Mutating a nanobody against an HTH dtxR-type domain-containing protein

The target is an HTH dtxR-type domain-containing protein from the Terrabacteria group: MQIHESAEDYLEKILMLREENGHVRSVEIANAMGYSKPSISIAMKHLRENGLVRMDTENFIYLTEEGEAIASRIYDRHQTLTQLFVKLGVPSDIAERDACKVEHDLSPESFAALKECSRRL

The starting nanobody, numbered sequentially along its chain, is: QVQLVESGGGLVQAGGSLRLSCAASGSTFGIGLMGWYRQAPGKQREVVATSGRYTPDKYADSVKGRFTISRDNDKNTVDLQMNNLKPEDTADYYCRARQDYYGEPSKDYWGQGTQVTVSS

Here is the predicted structure of the unmutated complex.
Amino acid sequence: MQIHESAEDYLEKILMLREENGHVRSVEIANAMGYSKPSISIAMKHLRENGLVRMDTENFIYLTEEGEAIASRIYDRHQTLTQLFVKLGVPSDIAERDACKVEHDLSPESFAALKECSRRL
Amino acid sequence: QVQLVESGGGLVQAGGSLRLSCAASGSTFGIGLMGWYRQAPGKQREVVATSGRYTPDKYADSVKGRFTISRDNDKNTVDLQMNNLKPEDTADYYCRARQDYYGEPSKDYWGQGTQVTVSS
């Protein structure tokens, strides 16, 4: 499934918040990303309609299998690109920001090549 | 079902070092957060260090700079290297793992504990 890169950012944040807190609600996402409640509500509706999250009767947000696959894939890209940039001499804060700019845009083939290159360094 | 097996506890003199190890076994798919907690006699269990698959390592202030957590995601193991041990580090040390599920709340598992005694 191809989705908008902002949706991939939401899924990655949900993954991280779940690990930190054991649970996720819309307010935690809004606070973590600095977005308004109406914007988060629209984003969560979109994710639900695409089968990427589920909400329970207490308004906790859970990743579906498909949502988790996307979230973990973009996390792997973020980590791989950040570490590659650091190995190439980029300061870590800059490396992280530039990884965020690039991670959504790479083809699977190009990313696989970069990951292998990074492991050899 | 996830089972956690701790090892590495024992008696050590102040200033010494110990390495604790915890291995998760059983149905280990989806294990995310792992960590070490401790409980001294008469005190409540407290967090010592945690390591996430997707989030940074965190340490209690009392152990920063002396303890190092490390994790092997492929083996589902988490180790705690404890240096410059002090008598106040004496406690039962427990491994914790959180298992994440698709569409459901996460579930926590605890090990049986390993005793660390630091003599003065």
């Amino acid at each position: 499934m191809q989705i908008h890169e902002s949706a991939e950012d939401y899924l990655e944040k949900i993954l991280m918040l779940r690990e930190e807190n054991g649970h996720v609600r819309s307010v935690e996402i809004a606070n973590a990303m600095g977005y308004s409640k109406p914007s988060i509500s629209i984003a969560m509706k979109h994710l639900r309609e695409n089968g990427l999250v589920r909400m329970d009767t207490e308004n906790f947000i859970y990743l579906t299998e498909e949502g988790e696959a996307i979230a973990s894939r973009i996390y792997d890209r973020h980590q791989t690109l950040t570490q590659l940039f650091v190995k190439l001499g980029v300061p870590s804060d800059i490396a992280e920001r530039d990884a965020c700019k690039v991670e959504h845009d790479l083809s699977p083939e190009s990313f696989a090549a970069l990951k292998e290159c990074s492991r050899r360094l | 079902q996830v089972q956690l097996v701790e090892s590495g506890g024992g008696l050590v003199q102040a200033g010494g070092s110990l390495r604790l190890s915890c291995a998760a076994s059983g149905s280990t798919f989806g294990i995310g957060l792992m960590g070490w907690y401790r409980q001294a006699p008469g005190k409540q269990r407290e967090v010592v260090a945690t390591s996430g698959r997707y989030t940074p390592d965190k340490y209690a202030d009392s152990v920063k700079g002396r303890f190092t957590i490390s994790r092997d995601n492929d083996k589902n193991t988490v180790d705690l290297q404890m240096n410059n041990l002090k008598p106040e580090d004496t406690a039962d040390y427990y491994c914790r793992a959180r298992q994440d599920y698709y569409g459901e709340p996460s579930k926590d598992y605890w090990g049986q504990g390993t005793q660390v005694t630091v003599s003065s």

Every structure and outcome here is a computed prediction, not a laboratory measurement.

1. The G32N/D100V/G103E mutant looks like a far worse binder than the starting design in the prediction. Originally, Gly32 in CDR1 grazes target Glu19. In CDR3, Asp100 forms a salt bridge with target Arg18, and the Gly103 backbone hydrogen-bonds to target strand residues Arg54 and Leu63. Valine cannot pair with a charge, but the mutant has no reliable pose to show which mutation matters.

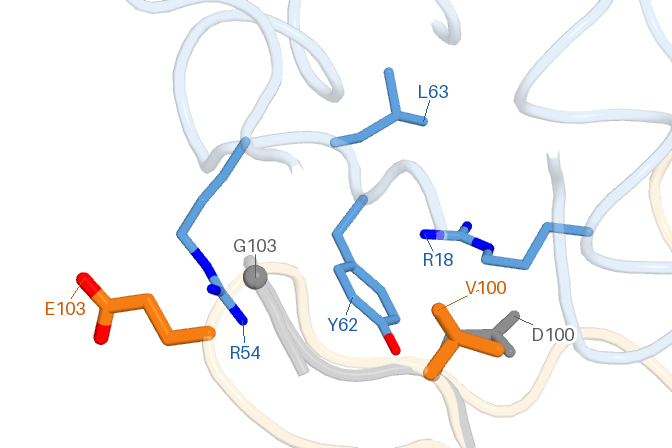
D100V and G103E laid onto the earlier pose near target Arg18, Arg54, Tyr62 and Leu63, with old side chains gray, new ones orange and target residues blue. Throughout, dashed lines are the polar contacts of just the one model drawn; the discussion ignores those that don't recur across predictions.

2. With Y101F/S106N in CDR3, the predicted binding ranks below the running best. Neither ring at 101 makes steady contact. Ser106 only brushes target Arg18 and Gly22, whereas Asn106 hydrogen-bonds to the Gly22 backbone, and the binder's Tyr54 gains a backbone bond to target Tyr75. These added contacts leave the decline unexplained.

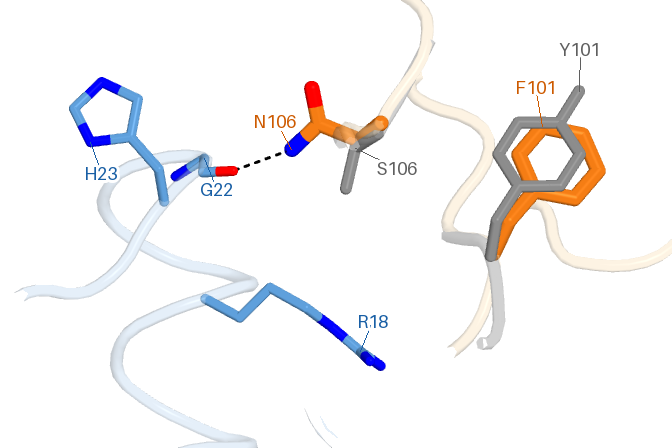
S106N and Y101F with target Arg18, Gly22 and His23.

3. Y102F/G103D appears severely detrimental to predicted binding. Tyr102 in CDR3 normally rests against target Thr64, Glu65 and Glu68, a polar patch that may suit its hydroxyl. Aspartate also restricts the backbone at 103, where glycine bonds to the target strands. Either could explain why the mutant's placement becomes uncertain.

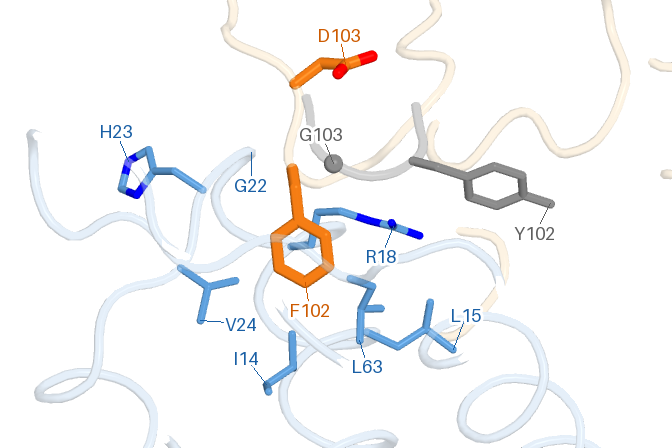
Y102F and G103D laid onto the earlier pose, with target residues including Arg18, Val24 and Leu63.

4. The T55M/G103D/P105V mutant is predicted to bind far worse than the running best, and finds no dependable pose. Thr55 in CDR2 sits against target helix residues Met16, Glu19 and Glu20, bonding to Glu19 through both backbone and side chain. Methionine lacks the hydroxyl for this. The mutant also alters 103 again and removes the Pro105 ring that leans on target Tyr62.

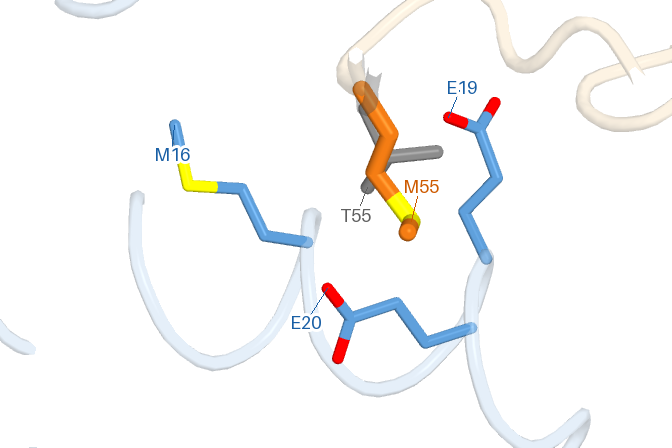
T55M laid onto the earlier pose beside target Met16, Glu19 and Glu20.

5. With K58E/Y102F, modelled binding falls far below the running best. Lys58 in CDR2 lies at the edge of target Glu20, so glutamate there could bring repulsion. Position 102 again loses its hydroxyl beside the target's acidic patch. With the pose unresolved, both remain suspects.

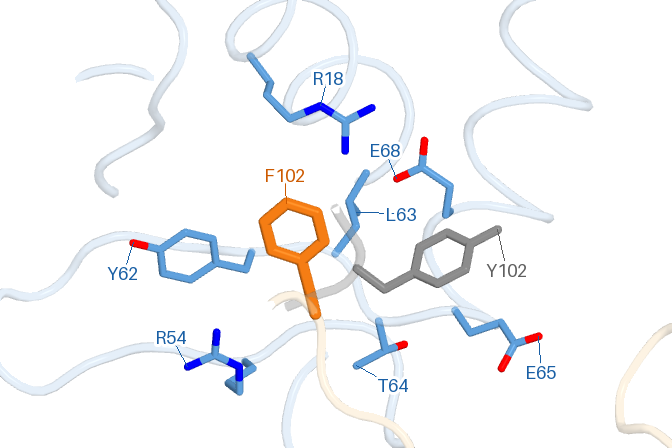
Y102F with target residues including Thr64, Glu65 and Glu68.

6. D100N/G103E appears beneficial to predicted binding and becomes the running best. Asn100 still lies against target Arg18, though without the salt bridge. Glu103 keeps the backbone bonds to target Arg54 and Leu63 and adds packing on Thr64, which may account for the gain. Neither glycine at 103 nor a charge at 100 seems essential.

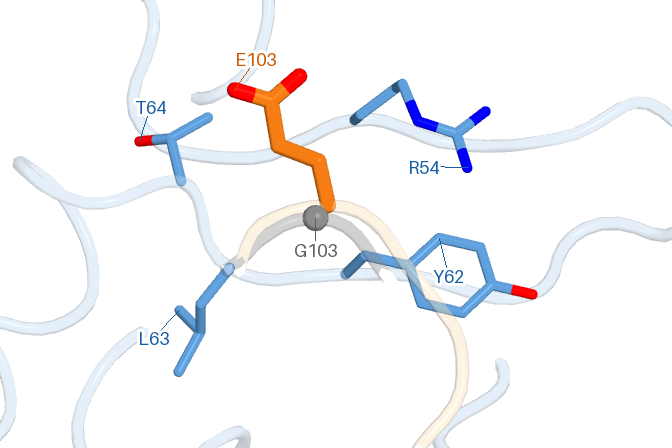
G103E with target Arg54, Tyr62, Leu63 and Thr64.

7. The R53N/T55Q/E104L mutant looks far worse than the running best in predicted binding, with no settled pose. Arg53 in CDR2 bonds to target Glu19 through its backbone, and Glu104 in CDR3 hardly reaches target Tyr62. Glutamine at 55 is polar but longer than threonine, and may fit the Glu19 site poorly.

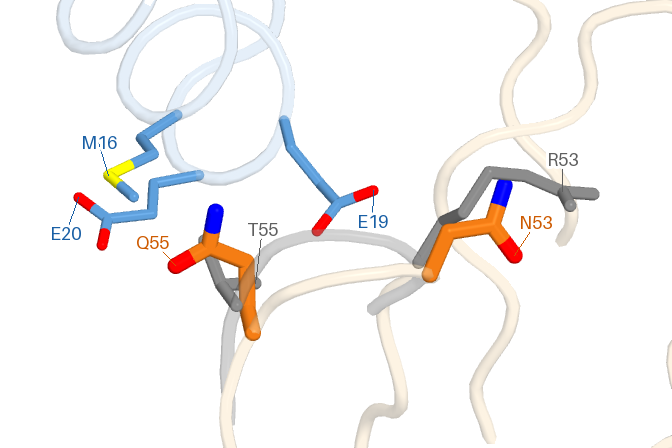
T55Q and R53N laid onto the earlier pose near target Met16, Glu19 and Glu20.

8. With G30R/N100D, the binder is predicted to rank above the running best, and both mutations are kept. Gly30 in CDR1 has no steady contact, whereas Arg30 forms a salt bridge with target Glu68, although it comes near the like charge of target Arg18. Asp100 restores its own bridge to Arg18. The two charge pairs plausibly outweigh the repulsion.

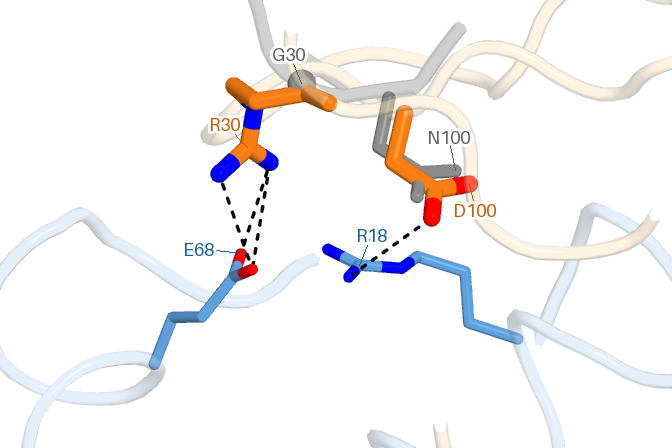
N100D and G30R with target Arg18 and Glu68.

9. Y54F/R98P appears highly detrimental to modelled binding, and no convincing pose emerges. The binder's Tyr54, in CDR2, lies against target helix residues Leu15, Glu19, Ser72 and Tyr75. Arg98 in CDR3 bonds to the backbone of target Glu19 and Glu20 and covers Asn21 and Gly22. Phenylalanine keeps the ring, but proline cannot donate those bonds and may distort the loop.

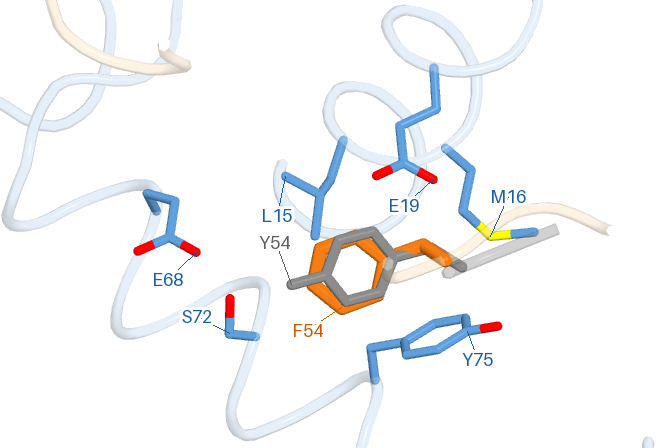
Y54F with target residues including Leu15, Glu19, Ser72 and Tyr75.

10. The G52A/Y54Q mutant looks like a far worse binder in the prediction, again without a trustworthy pose. Alanine adds bulk in CDR2 where Gly52 skims target Glu19. Glutamine removes the flat ring that fits against target Leu15 and Tyr75, a likely cost that cannot be separated from the change at 52.

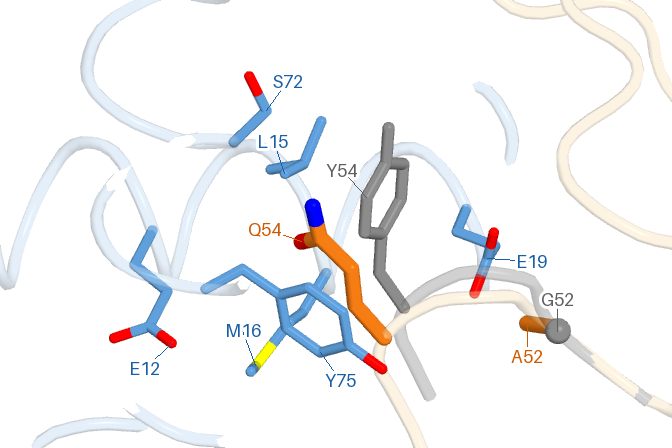
Y54Q and G52A laid onto the earlier pose, with target residues including Leu15, Glu19 and Tyr75.

11. With R98T/S106Y, expected binding ranks far below the running best. The short Thr98 bonds to the target backbone at Gly22 instead of Glu19 and Glu20. Tyr106 also bonds to Gly22 and reaches target His23 and Phe60. The binder shifts: its Tyr54 gains target Glu68, but Leu33, Arg53 and Thr55 lose target Glu19, Tyr75 and Met16, respectively. The new contacts seem a poor trade for the old seating.

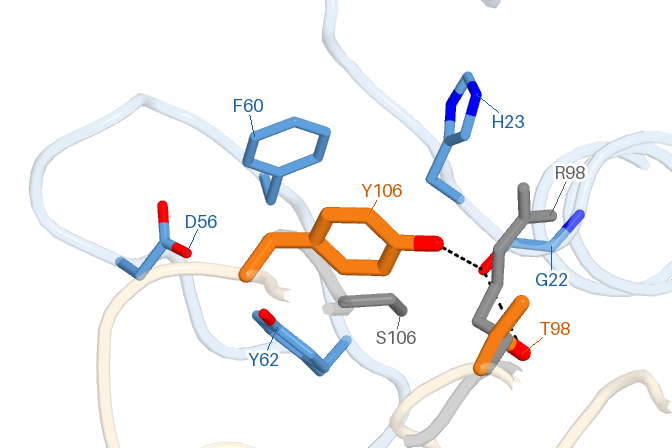
S106Y and R98T, with the old binder laid onto the new pose, near target residues including Gly22, His23 and Phe60.

12. F29S/D57T/Y101F appears beneficial to computed binding, and all three mutations are carried forward. Positions 29 in CDR1 and 57 in CDR2 make no steady contact before or after, and either ring at 101 only grazes target Arg18. Direct contacts do not explain the gain, which might come from loop shape or overall charge.

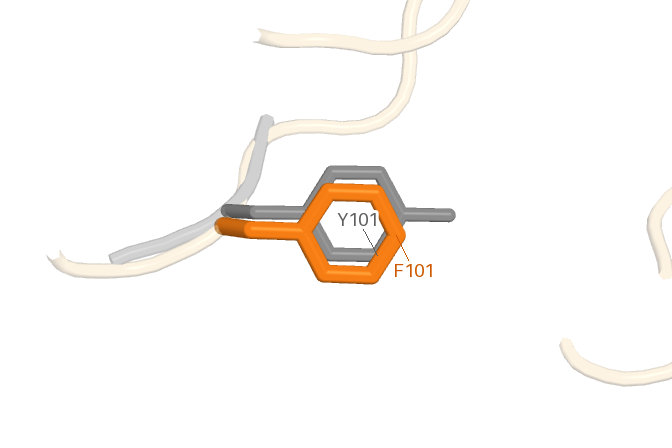
Y101F, with no target residue close enough to be drawn.

13. The T55L/P105G/S106P mutant is predicted to be a far worse binder, and its position is uncertain. Leucine cannot supply the Thr55 side-chain bond to target Glu19. Moving proline from 105 to 106 removes the ring from target Tyr62 and may reshape CDR3.

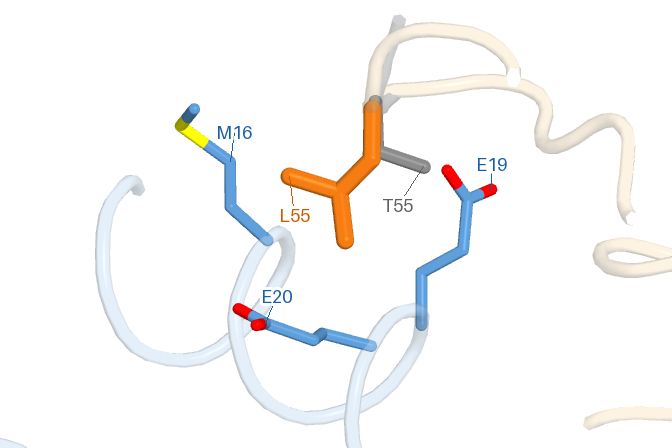
T55L with target Met16, Glu19 and Glu20.

14. With G52L/D100G, modelled binding drops far below the running best and no clear pose remains. Leucine puts a greasy side chain near the charged target Glu19. Glycine at 100 gives up both the salt bridge and the packing against target Arg18.

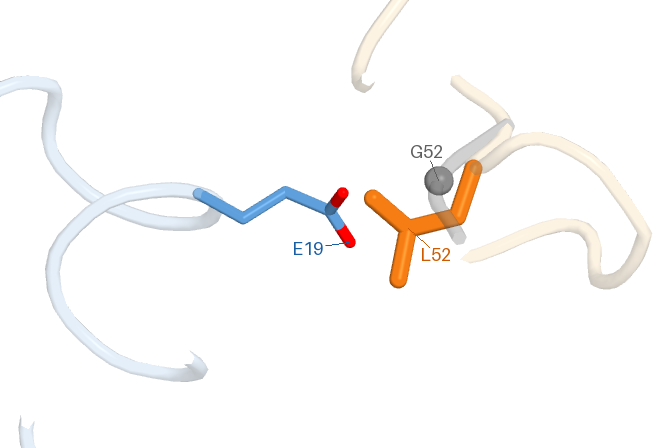
G52L laid onto the earlier pose beside target Glu19.

15. Y54F/S106M appears detrimental to predicted binding. Phe54 retains tyrosine's contacts with target Leu15, Glu19 and Tyr75, so this pose does not require the hydroxyl. Met106 settles on target Gly22, while the binder's Arg98 loses that contact, suggesting competition for space. The binder also loses Thr55's packing on target Met16 and the salt bridge that Lys58 makes with target Glu20 in the running best.

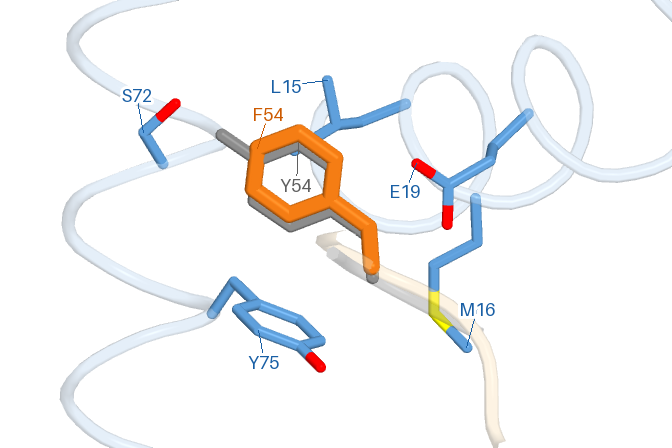
Y54F with target Leu15, Met16, Glu19, Ser72 and Tyr75.

16. The G52R/Y54H/K58T mutant looks like a worse binder than the running best in the model. Arg52 now lies on target Glu19 and bonds to its backbone. His54 keeps the ring contacts and adds bonds to target Glu19 and Tyr75. However, Thr58 loses the bridge to target Glu20, the binder's Leu33 and Thr55 stop packing on Glu19, and Arg53 releases Tyr75. The new side chains may displace useful neighbors.

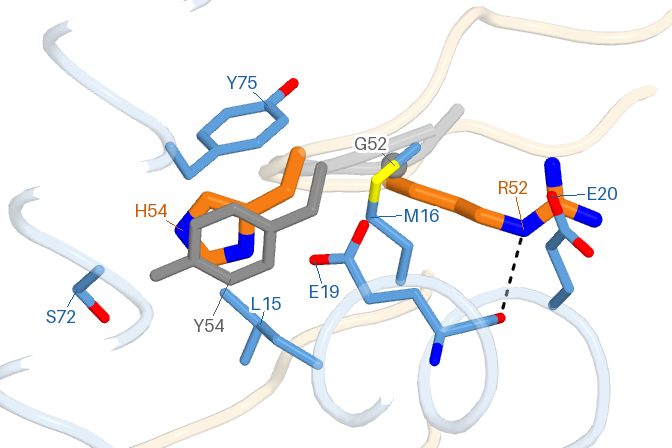
Y54H and G52R with target residues including Leu15, Glu19, Glu20 and Tyr75.

17. With G52N/D100Q/E104W, predicted binding ranks far below the running best. Asn52 presses on target Glu19 while the binder's Leu33 loses it, and Gln100 replaces the salt bridge to target Arg18 with a hydrogen bond. Trp104 only brushes target Arg54 and Tyr62, and the binder's Tyr54 gains target Ser72. These modest changes do not fully explain so large a fall.

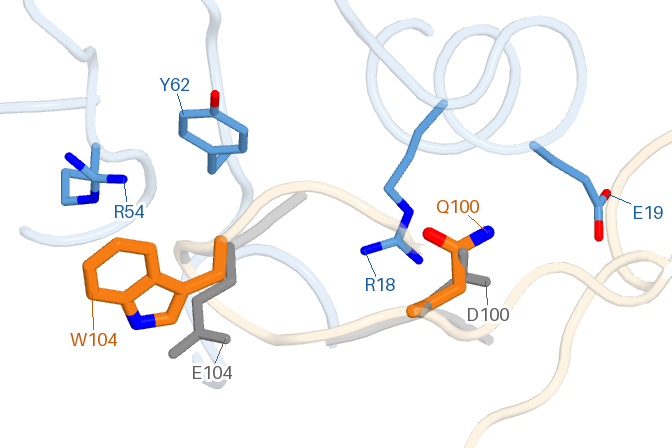
D100Q and E104W with target Arg18, Glu19, Arg54 and Tyr62.

18. R30G/S106T appears detrimental to computed binding. Thr106 packs against target Arg18 and Gly22 and bonds to the Gly22 backbone, and the binder's Tyr54 picks up target Ser72. Gly30 escapes the like charge of Arg18 but forfeits the bridge to target Glu68. This fits a useful role for Arg30, though Thr106 may share the blame.

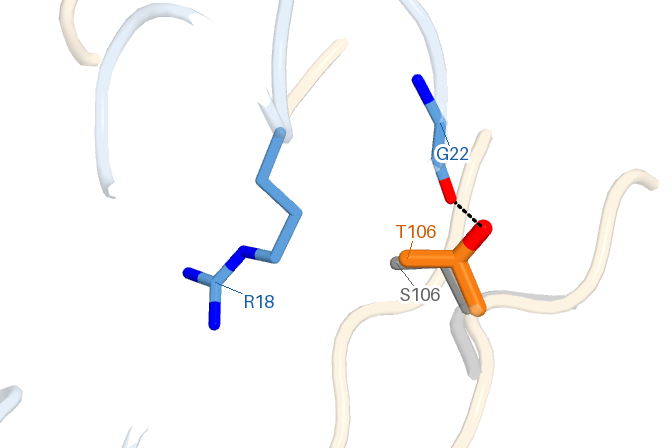
S106T with target Arg18 and Gly22.

The best design overall comes from mutant 12 and carries F29S/G30R/D57T/Y101F/G103E. It has a confidently modelled interface and is predicted to bind far better than the start: QVQLVESGGGLVQAGGSLRLSCAASGSTSRIGLMGWYRQAPGKQREVVATSGRYTPTKYADSVKGRFTISRDNDKNTVDLQMNNLKPEDTADYYCRARQDFYEEPSKDYWGQGTQVTVSS

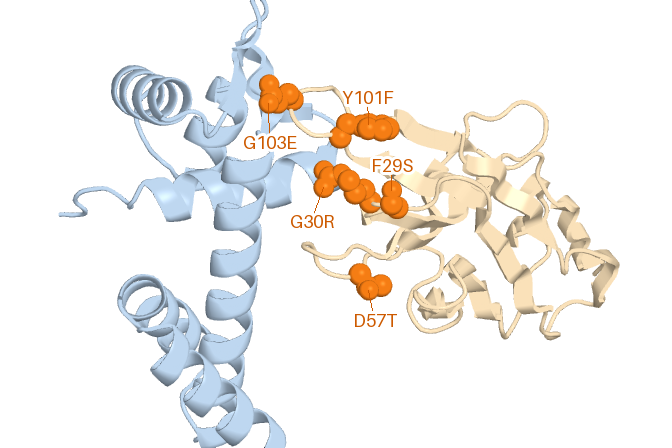
The final complex, with the target pale blue, the binder pale orange and side chains that differ from the start as orange spheres.

No mutation is tested alone, so individual preferences are inferences. The predictions favor a close fit around target Glu19, held by the backbone of binder residues 53 to 55, with Leu33 alongside and Arg98 reaching the target's backbone. They favor an aromatic ring at 54, preferably tyrosine, against target Leu15 and Tyr75, and the small hydroxyl-bearing Thr55.

Around this center, the predictions favor complementary binder charges: Arg30 for target Glu68, Lys58 for Glu20 and Asp100 for Arg18, although asparagine at 100 is tolerated. In CDR3 they favor Tyr102 on the target's acidic patch, Glu103 with its backbone bonded to the strands, and Pro105 on target Tyr62.

They disfavor mutants that enlarge Gly52 or Ser106, replace Thr55 or Arg98, or carry Phe102 or Asp103. Added hydrogen bonds are not enough to improve predicted binding, especially when established contacts are lost.